# Substitutions in a nanobody against an HTH LytTR-type domain-containing protein

Target, an HTH LytTR-type domain-containing protein from Cytophagales: MNYSNQQNQTIVLKSGKQIRQFYVDQILYVSTSAYVSSIHLANTNKTESFSILLKNLEELLEPYGFVRINRNELINMKYFKKLQEKQKRVVVLQNDQELMISHRKMSSIRQFLRSYI

Starting nanobody, numbered sequentially like the target: QVQLVESGGGLVQAGGSLRLSCAASRRGAIVVIIAWFRQAPGKEREFVAKIDLIADITTYGDSVKGRFTISRDKGKNTVYLQMDSLKPEDTAVYYCAASESGDLSTSPSVMDYWGQGTQVTVSS

Predicted starting complex, target first:
Amino acid sequence: MNYSNQQNQTIVLKSGKQIRQFYVDQILYVSTSAYVSSIHLANTNKTESFSILLKNLEELLEPYGFVRINRNELINMKYFKKLQEKQKRVVVLQNDQELMISHRKMSSIRQFLRSYI
Amino acid sequence: QVQLVESGGGLVQAGGSLRLSCAASRRGAIVVIIAWFRQAPGKEREFVAKIDLIADITTYGDSVKGRFTISRDKGKNTVYLQMDSLKPEDTAVYYCAASESGDLSTSPSVMDYWGQGTQVTVSS
């Protein structure tokens, strides 16, 4: 999976009558609550919400280097800053936001990161 | 836990080219950034180039942009600095540095590990 594939790439999300286009590199991470997924935008504190299952967004975004880190969150690895494992297992994004990594996902995320050096 | 070894330095005439290598070895550490800095006598370390190994994004200092290229081999723990159109002003000790954080700063202070340096001398 090539995370540099995001340059100038777009996706289109449709939810009922709502249609929205994003550049993939605009998306910092996606979170979900029930059947609503929230797109968290890079470089702002704004979110946009859609009635789209996280699983469907995961399938759409995985080719662009998004990784599921727990039941509720899918991160854009372009914005990966560091992995922190001392007291808690978190990924730190470029905006210094900390997101918890589930126990089940930790080994796959470590394996993924080892391939880069 | 990270060791960095530079190689490829030497003497070259102005207008020439050199390729520097930075071999990284590590135990358990996740390195996100590898960067090149340089230091001429009596001057502070100057940022030259960096590569974000996760995002595969490269950044260059203004004085080398367009002449130098940072790259890596897939599957190897090695990063390269291709230096073309060399000038006497490029004469310096070149250092490889690494960080476990993808900090956007180009300051030496954000680097966690440093190599010993390799001398590059560009003659007129």

All structures and binding outcomes here are computer predictions, not measurements.

1. The substitution I54->P, in CDR2, lowered predicted affinity. I54 had packed against target residues M77, F80, L113 and Y116, whereas the mutant could not be placed reliably. Proline's compact ring may have covered this hydrophobic patch less well in the starting design, which was retained.

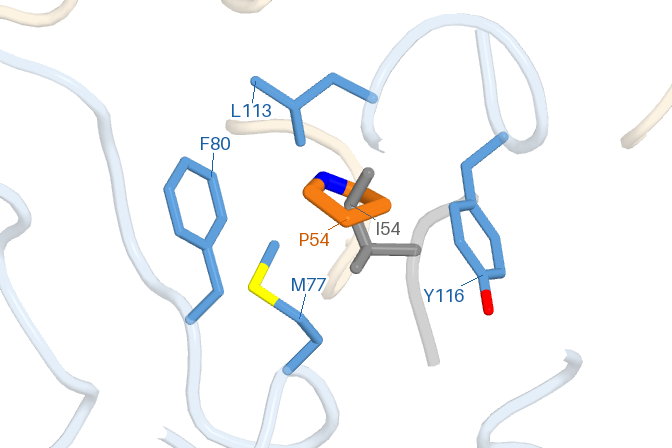
I54->P near target M77, F80, L113 and Y116, with the old side chain gray, the new one orange and target residues blue. In every panel, a dashed line is a polar contact in that particular model; the text goes by what most predictions agree on, which may be fewer bonds.

2. The mutant R26->I/S101->M came out behind in the prediction. In CDR1, R26 had hydrogen-bonded to the target backbone at R114 and I117 and rested against I117; in CDR3, S101 had lain against target K82. No dependable binding geometry emerged. Isoleucine cannot make arginine's side-chain hydrogen bonds, but either substitution could have been responsible.

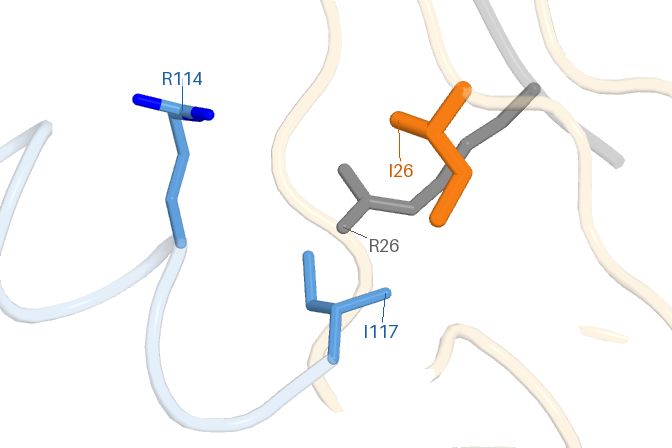
R26->I beside target R114 and I117.

3. A29->R, in CDR1, was predicted to improve binding. Neither alanine nor arginine touched the target consistently, and the nanobody's framework residue N77 lost its packing against target I117, so the contacts did not explain the gain. This mutant became the best design so far.

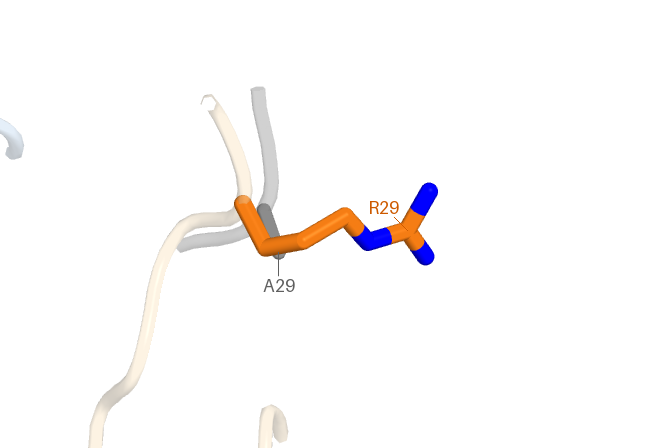
A29->R, with no target residue near enough to draw.

4. With D52->N/I54->P, predicted affinity was much lower. D52, in CDR2, had only grazed target Q94, while I54 had covered the hydrophobic patch around target M77 and L113. The model found no convincing complex. The result resembled mutant 1, though it left the contribution of N52 unknown.

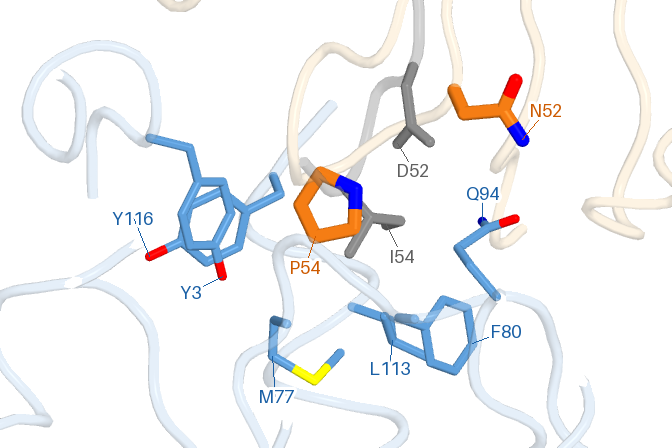
D52->N/I54->P with target Y3, M77, F80, Q94, L113 and Y116.

5. G28->F/S101->P was predicted to impair binding severely. G28, in CDR1, had brushed target R110, and S101 had packed against target K82; the mutant's position was uncertain. Replacing a flexible glycine and introducing a rigid proline could each have distorted a loop.

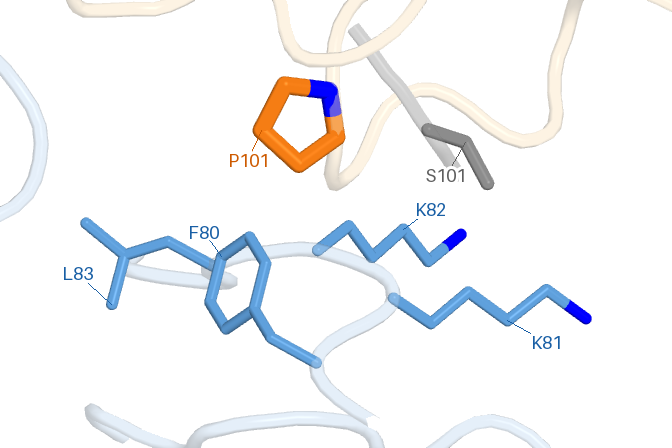
S101->P, overlaid on the earlier pose, near target F80, K81, K82 and L83.

6. The mutant R26->Y/L53->I/S101->P fell far behind in the prediction. R26 and the CDR2 residue L53 had both leaned on target I117, and S101 on target K82. Again no reliable complex formed. Sharing P101 with mutant 5 made that proline a suspect, although it was never tested alone.

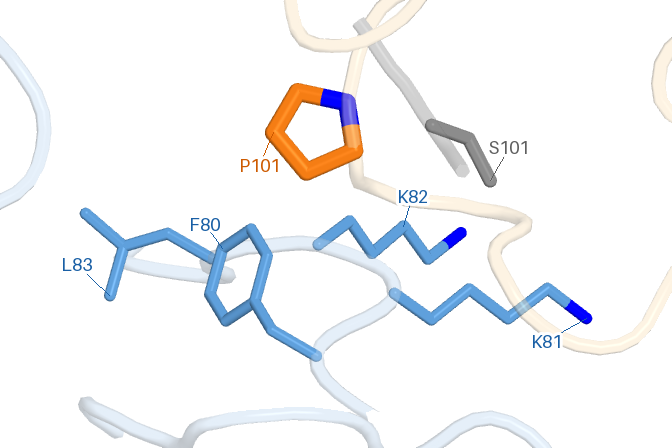
S101->P against target F80, K81, K82 and L83, superimposed on the earlier pose.

7. Predicted affinity was higher for D52->N/I57->E. N52 skimmed target Q94 just as aspartate had. At CDR2 position 57, isoleucine had packed against target K78, and glutamate now formed a salt bridge with it. This charge pairing was a plausible source of the gain, though N52 may have contributed. Both substitutions joined R29 in the best design so far.

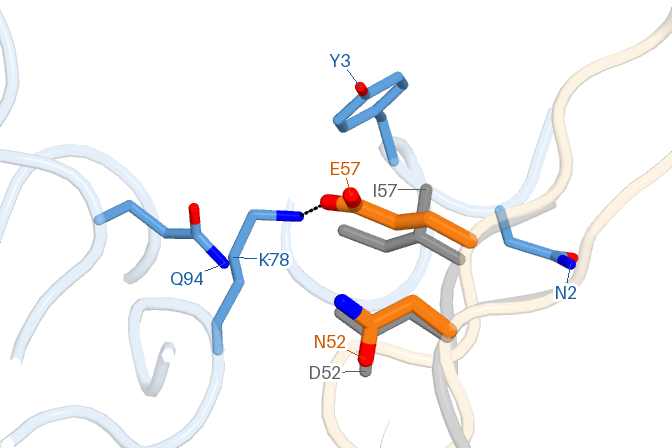
D52->N/I57->E with target N2, Y3, K78 and Q94.

8. I30->A/G102->T left predicted affinity essentially unchanged. In CDR1, the smaller A30 still reached target L113. In CDR3, T102 preserved glycine's backbone hydrogen bonds to target K81 and Q94, adding one to the target's F80 backbone and another to Q94. The extra bonds may have been worth little, or may have offset a cost of shrinking I30. Neither substitution was kept.

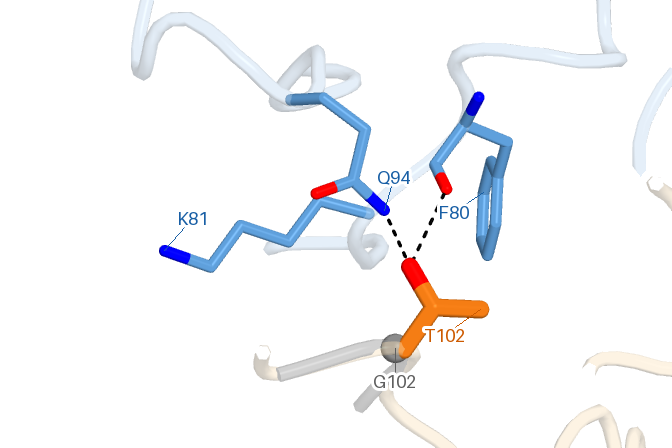
G102->T beside target F80, K81 and Q94.

9. G102->P was predicted to impair binding greatly. Glycine had paired its backbone with that of target K81 and also bonded to target Q94, but the proline mutant had no trustworthy placement. Unlike glycine and threonine, proline lacks a backbone NH and sharply restricts the chain, which probably disrupted pairing with the target strand.

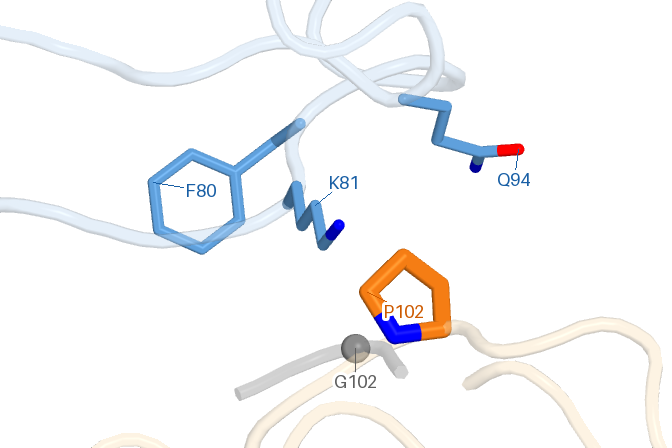
G102->P near target F80, K81 and Q94.

10. The mutant I54->P/S101->Q/D103->S came out ahead in the prediction. The nanobody shifted on the target. P54 kept contact with target M77 and L113 but gave up F80 and Y116. Q101 packed against target K81 as well as K82, and the faint contact at CDR3 position 103 moved from target K81 to Q94. Elsewhere, R26 gained a hydrogen bond to the target's Y116 backbone, I30 reached target R114, and I34 met target I117. Given mutants 1 and 4, the effect of P54 apparently depended on the accompanying residues. All three substitutions entered the best design so far, with none individually credited.

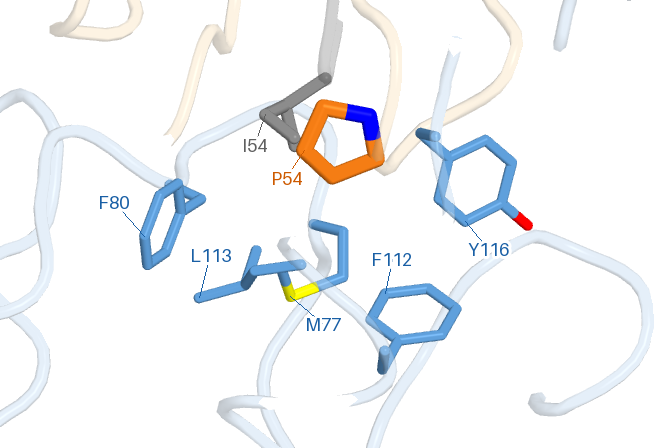
I54->P with target M77, F80, F112, L113 and Y116.

11. For P54->I/E57->L, predicted affinity dropped steeply. P54 had rested on target M77 and L113. E57 had packed against and formed a salt bridge with target K78, despite lying near the like-charged target D25. The mutant could not be positioned with confidence. Leucine cannot form that bridge, but restoring I54 may also have been costly.

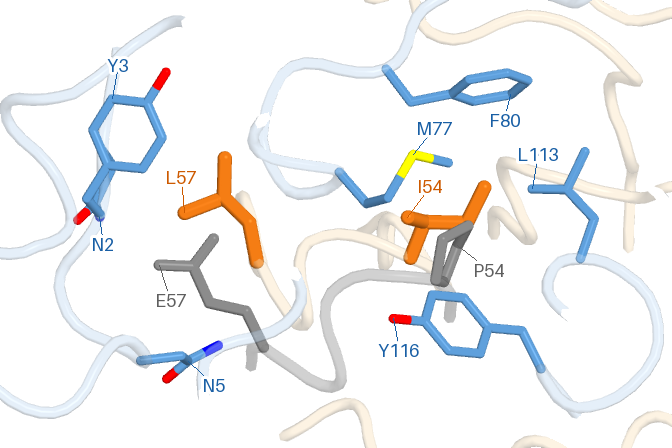
P54->I/E57->L with target N2, Y3, N5, M77, F80, L113 and Y116.

12. G102->P, now made in the mutant 10 background, came out far behind in the prediction. Glycine's backbone bonds to target K81 and Q94 had survived the shift in pose, and proline once more yielded no credible complex. This supported the inference that position 102 needed a backbone able to pair with the strand.

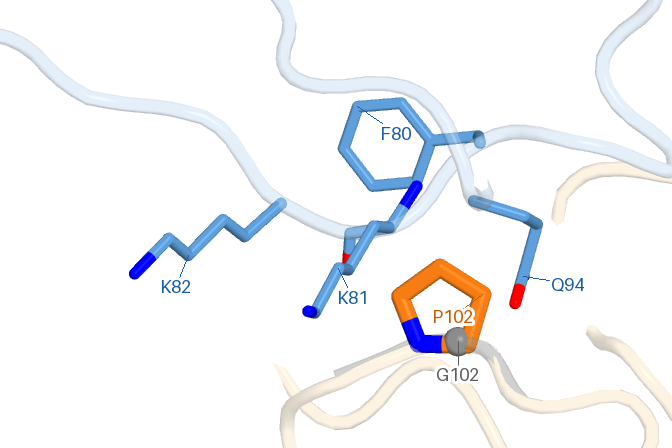
G102->P, laid onto the earlier pose, near target F80, K81, K82 and Q94.

13. I30->S lowered predicted affinity. Isoleucine had packed against target L113 and R114, which the small, polar serine scarcely reached. Framework G75 also lost its backbone hydrogen bond with target I117, and new packing of the nanobody's A24 and N77 on I117 did not compensate. Together with the A30 of mutant 8, this suggested that nonpolar contact with L113 mattered.

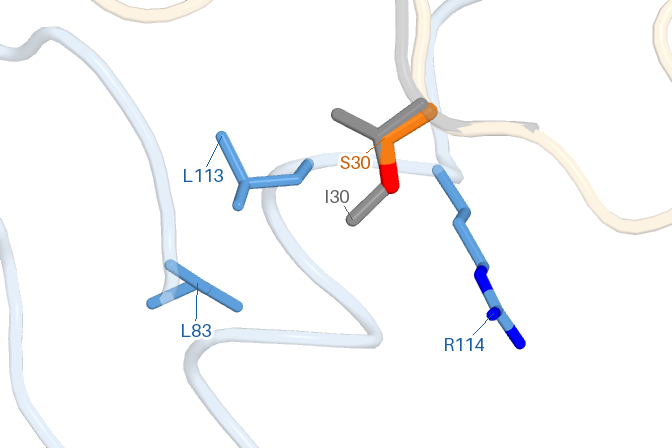
I30->S beside target L83, L113 and R114.

14. S103->Y was predicted to impair binding markedly. Serine had lightly touched target Q94; tyrosine made no lasting contact. Farther away, the hydrogen bonds from R26 and N52 to the target backbone at Y116 and K78, respectively, disappeared, as did the packing of I30 on target R114. Framework R72 gained a bond to the target's Y116 backbone, and framework N77 met target I117. The bulky ring probably acted indirectly, perhaps by reshaping CDR3.

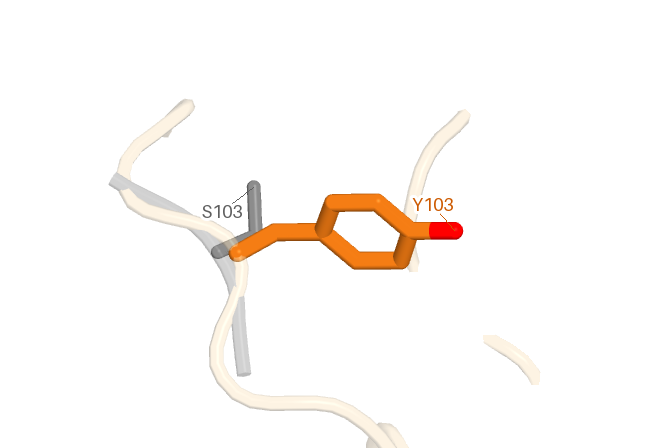
S103->Y, with the old binder laid onto the new pose and no target residue within drawing range.

15. Predicted affinity was far lower with E57->L/S103->D/L104->W. E57 had paired with target K78, S103 had grazed target Q94, and CDR3 residue L104 had packed against target Y79 and Q94. No well-defined complex resulted. As in mutant 11, the salt bridge was no longer possible, but a larger residue at 104 or the returning charge at 103 could also have contributed.

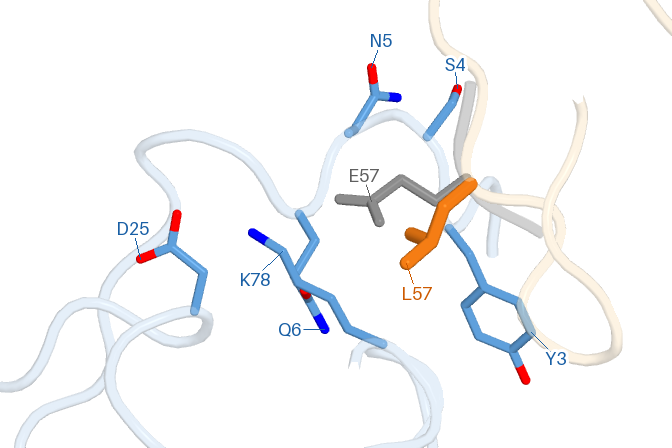
E57->L with target Y3, S4, N5, Q6, D25 and K78.

16. The mutant P54->I/E57->Y/Q101->D finished well behind in the prediction. The pose shifted, and I54 regained target F80 and Y116. Y57 left target K78 to pack on target Y3, while D101 lost target K81 but formed a salt bridge with target K82. The same three contacts of R26, I30 and N52 vanished as in mutant 14, and R72 again bonded to the target's Y116 backbone. The local gains apparently did not repay the wider losses.

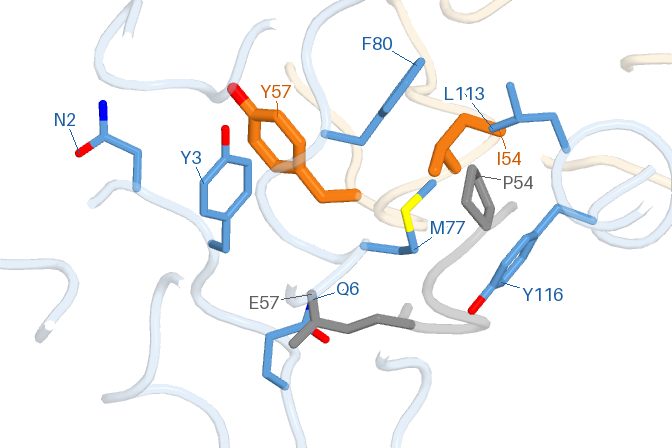
P54->I/E57->Y with target N2, Y3, Q6, M77, F80, L113 and Y116.

The best design overall was mutant 10, carrying A29->R/D52->N/I54->P/I57->E/S101->Q/D103->S. Its predicted affinity was much higher than that of the start, although its interface was modelled with only moderate confidence.

Final sequence: QVQLVESGGGLVQAGGSLRLSCAASRRGRIVVIIAWFRQAPGKEREFVAKINLPADETTYGDSVKGRFTISRDKGKNTVYLQMDSLKPEDTAVYYCAASEQGSLSTSPSVMDYWGQGTQVTVSS

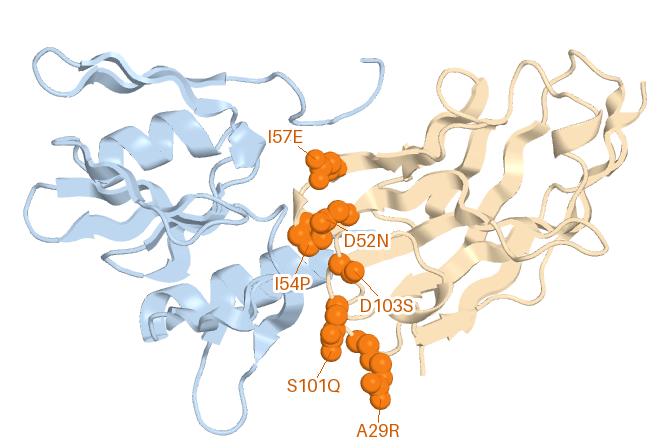
The whole final complex, with the target pale blue, the nanobody pale orange and side chains differing from the start as orange spheres.

The predictions favored a binder that combined nonpolar packing with hydrogen bonds to the target backbone. Nonpolar I30, V32, I34, L53 and P54 covered target M77, F80, L113, Y116 and I117, although proline at 54 was favored only in combination. R26 bonded to the target backbone at R114 and Y116, and R29 helped without a steady contact. Near target K78, the favored pair was N52, bonded to its backbone, and an acidic E57, paired with its charge. In CDR3, the preferred arrangement had glutamine at 101 against target K81 and K82, a backbone at 102 free to pair with K81, a small serine at 103, and leucine at 104 against target Y79 and Q94.

The predictions disfavored proline at 102, serine at 30 and tyrosine at 103. Proline at 101 and replacement of R26 or E57 also accompanied losses, though only in mutants with several substitutions.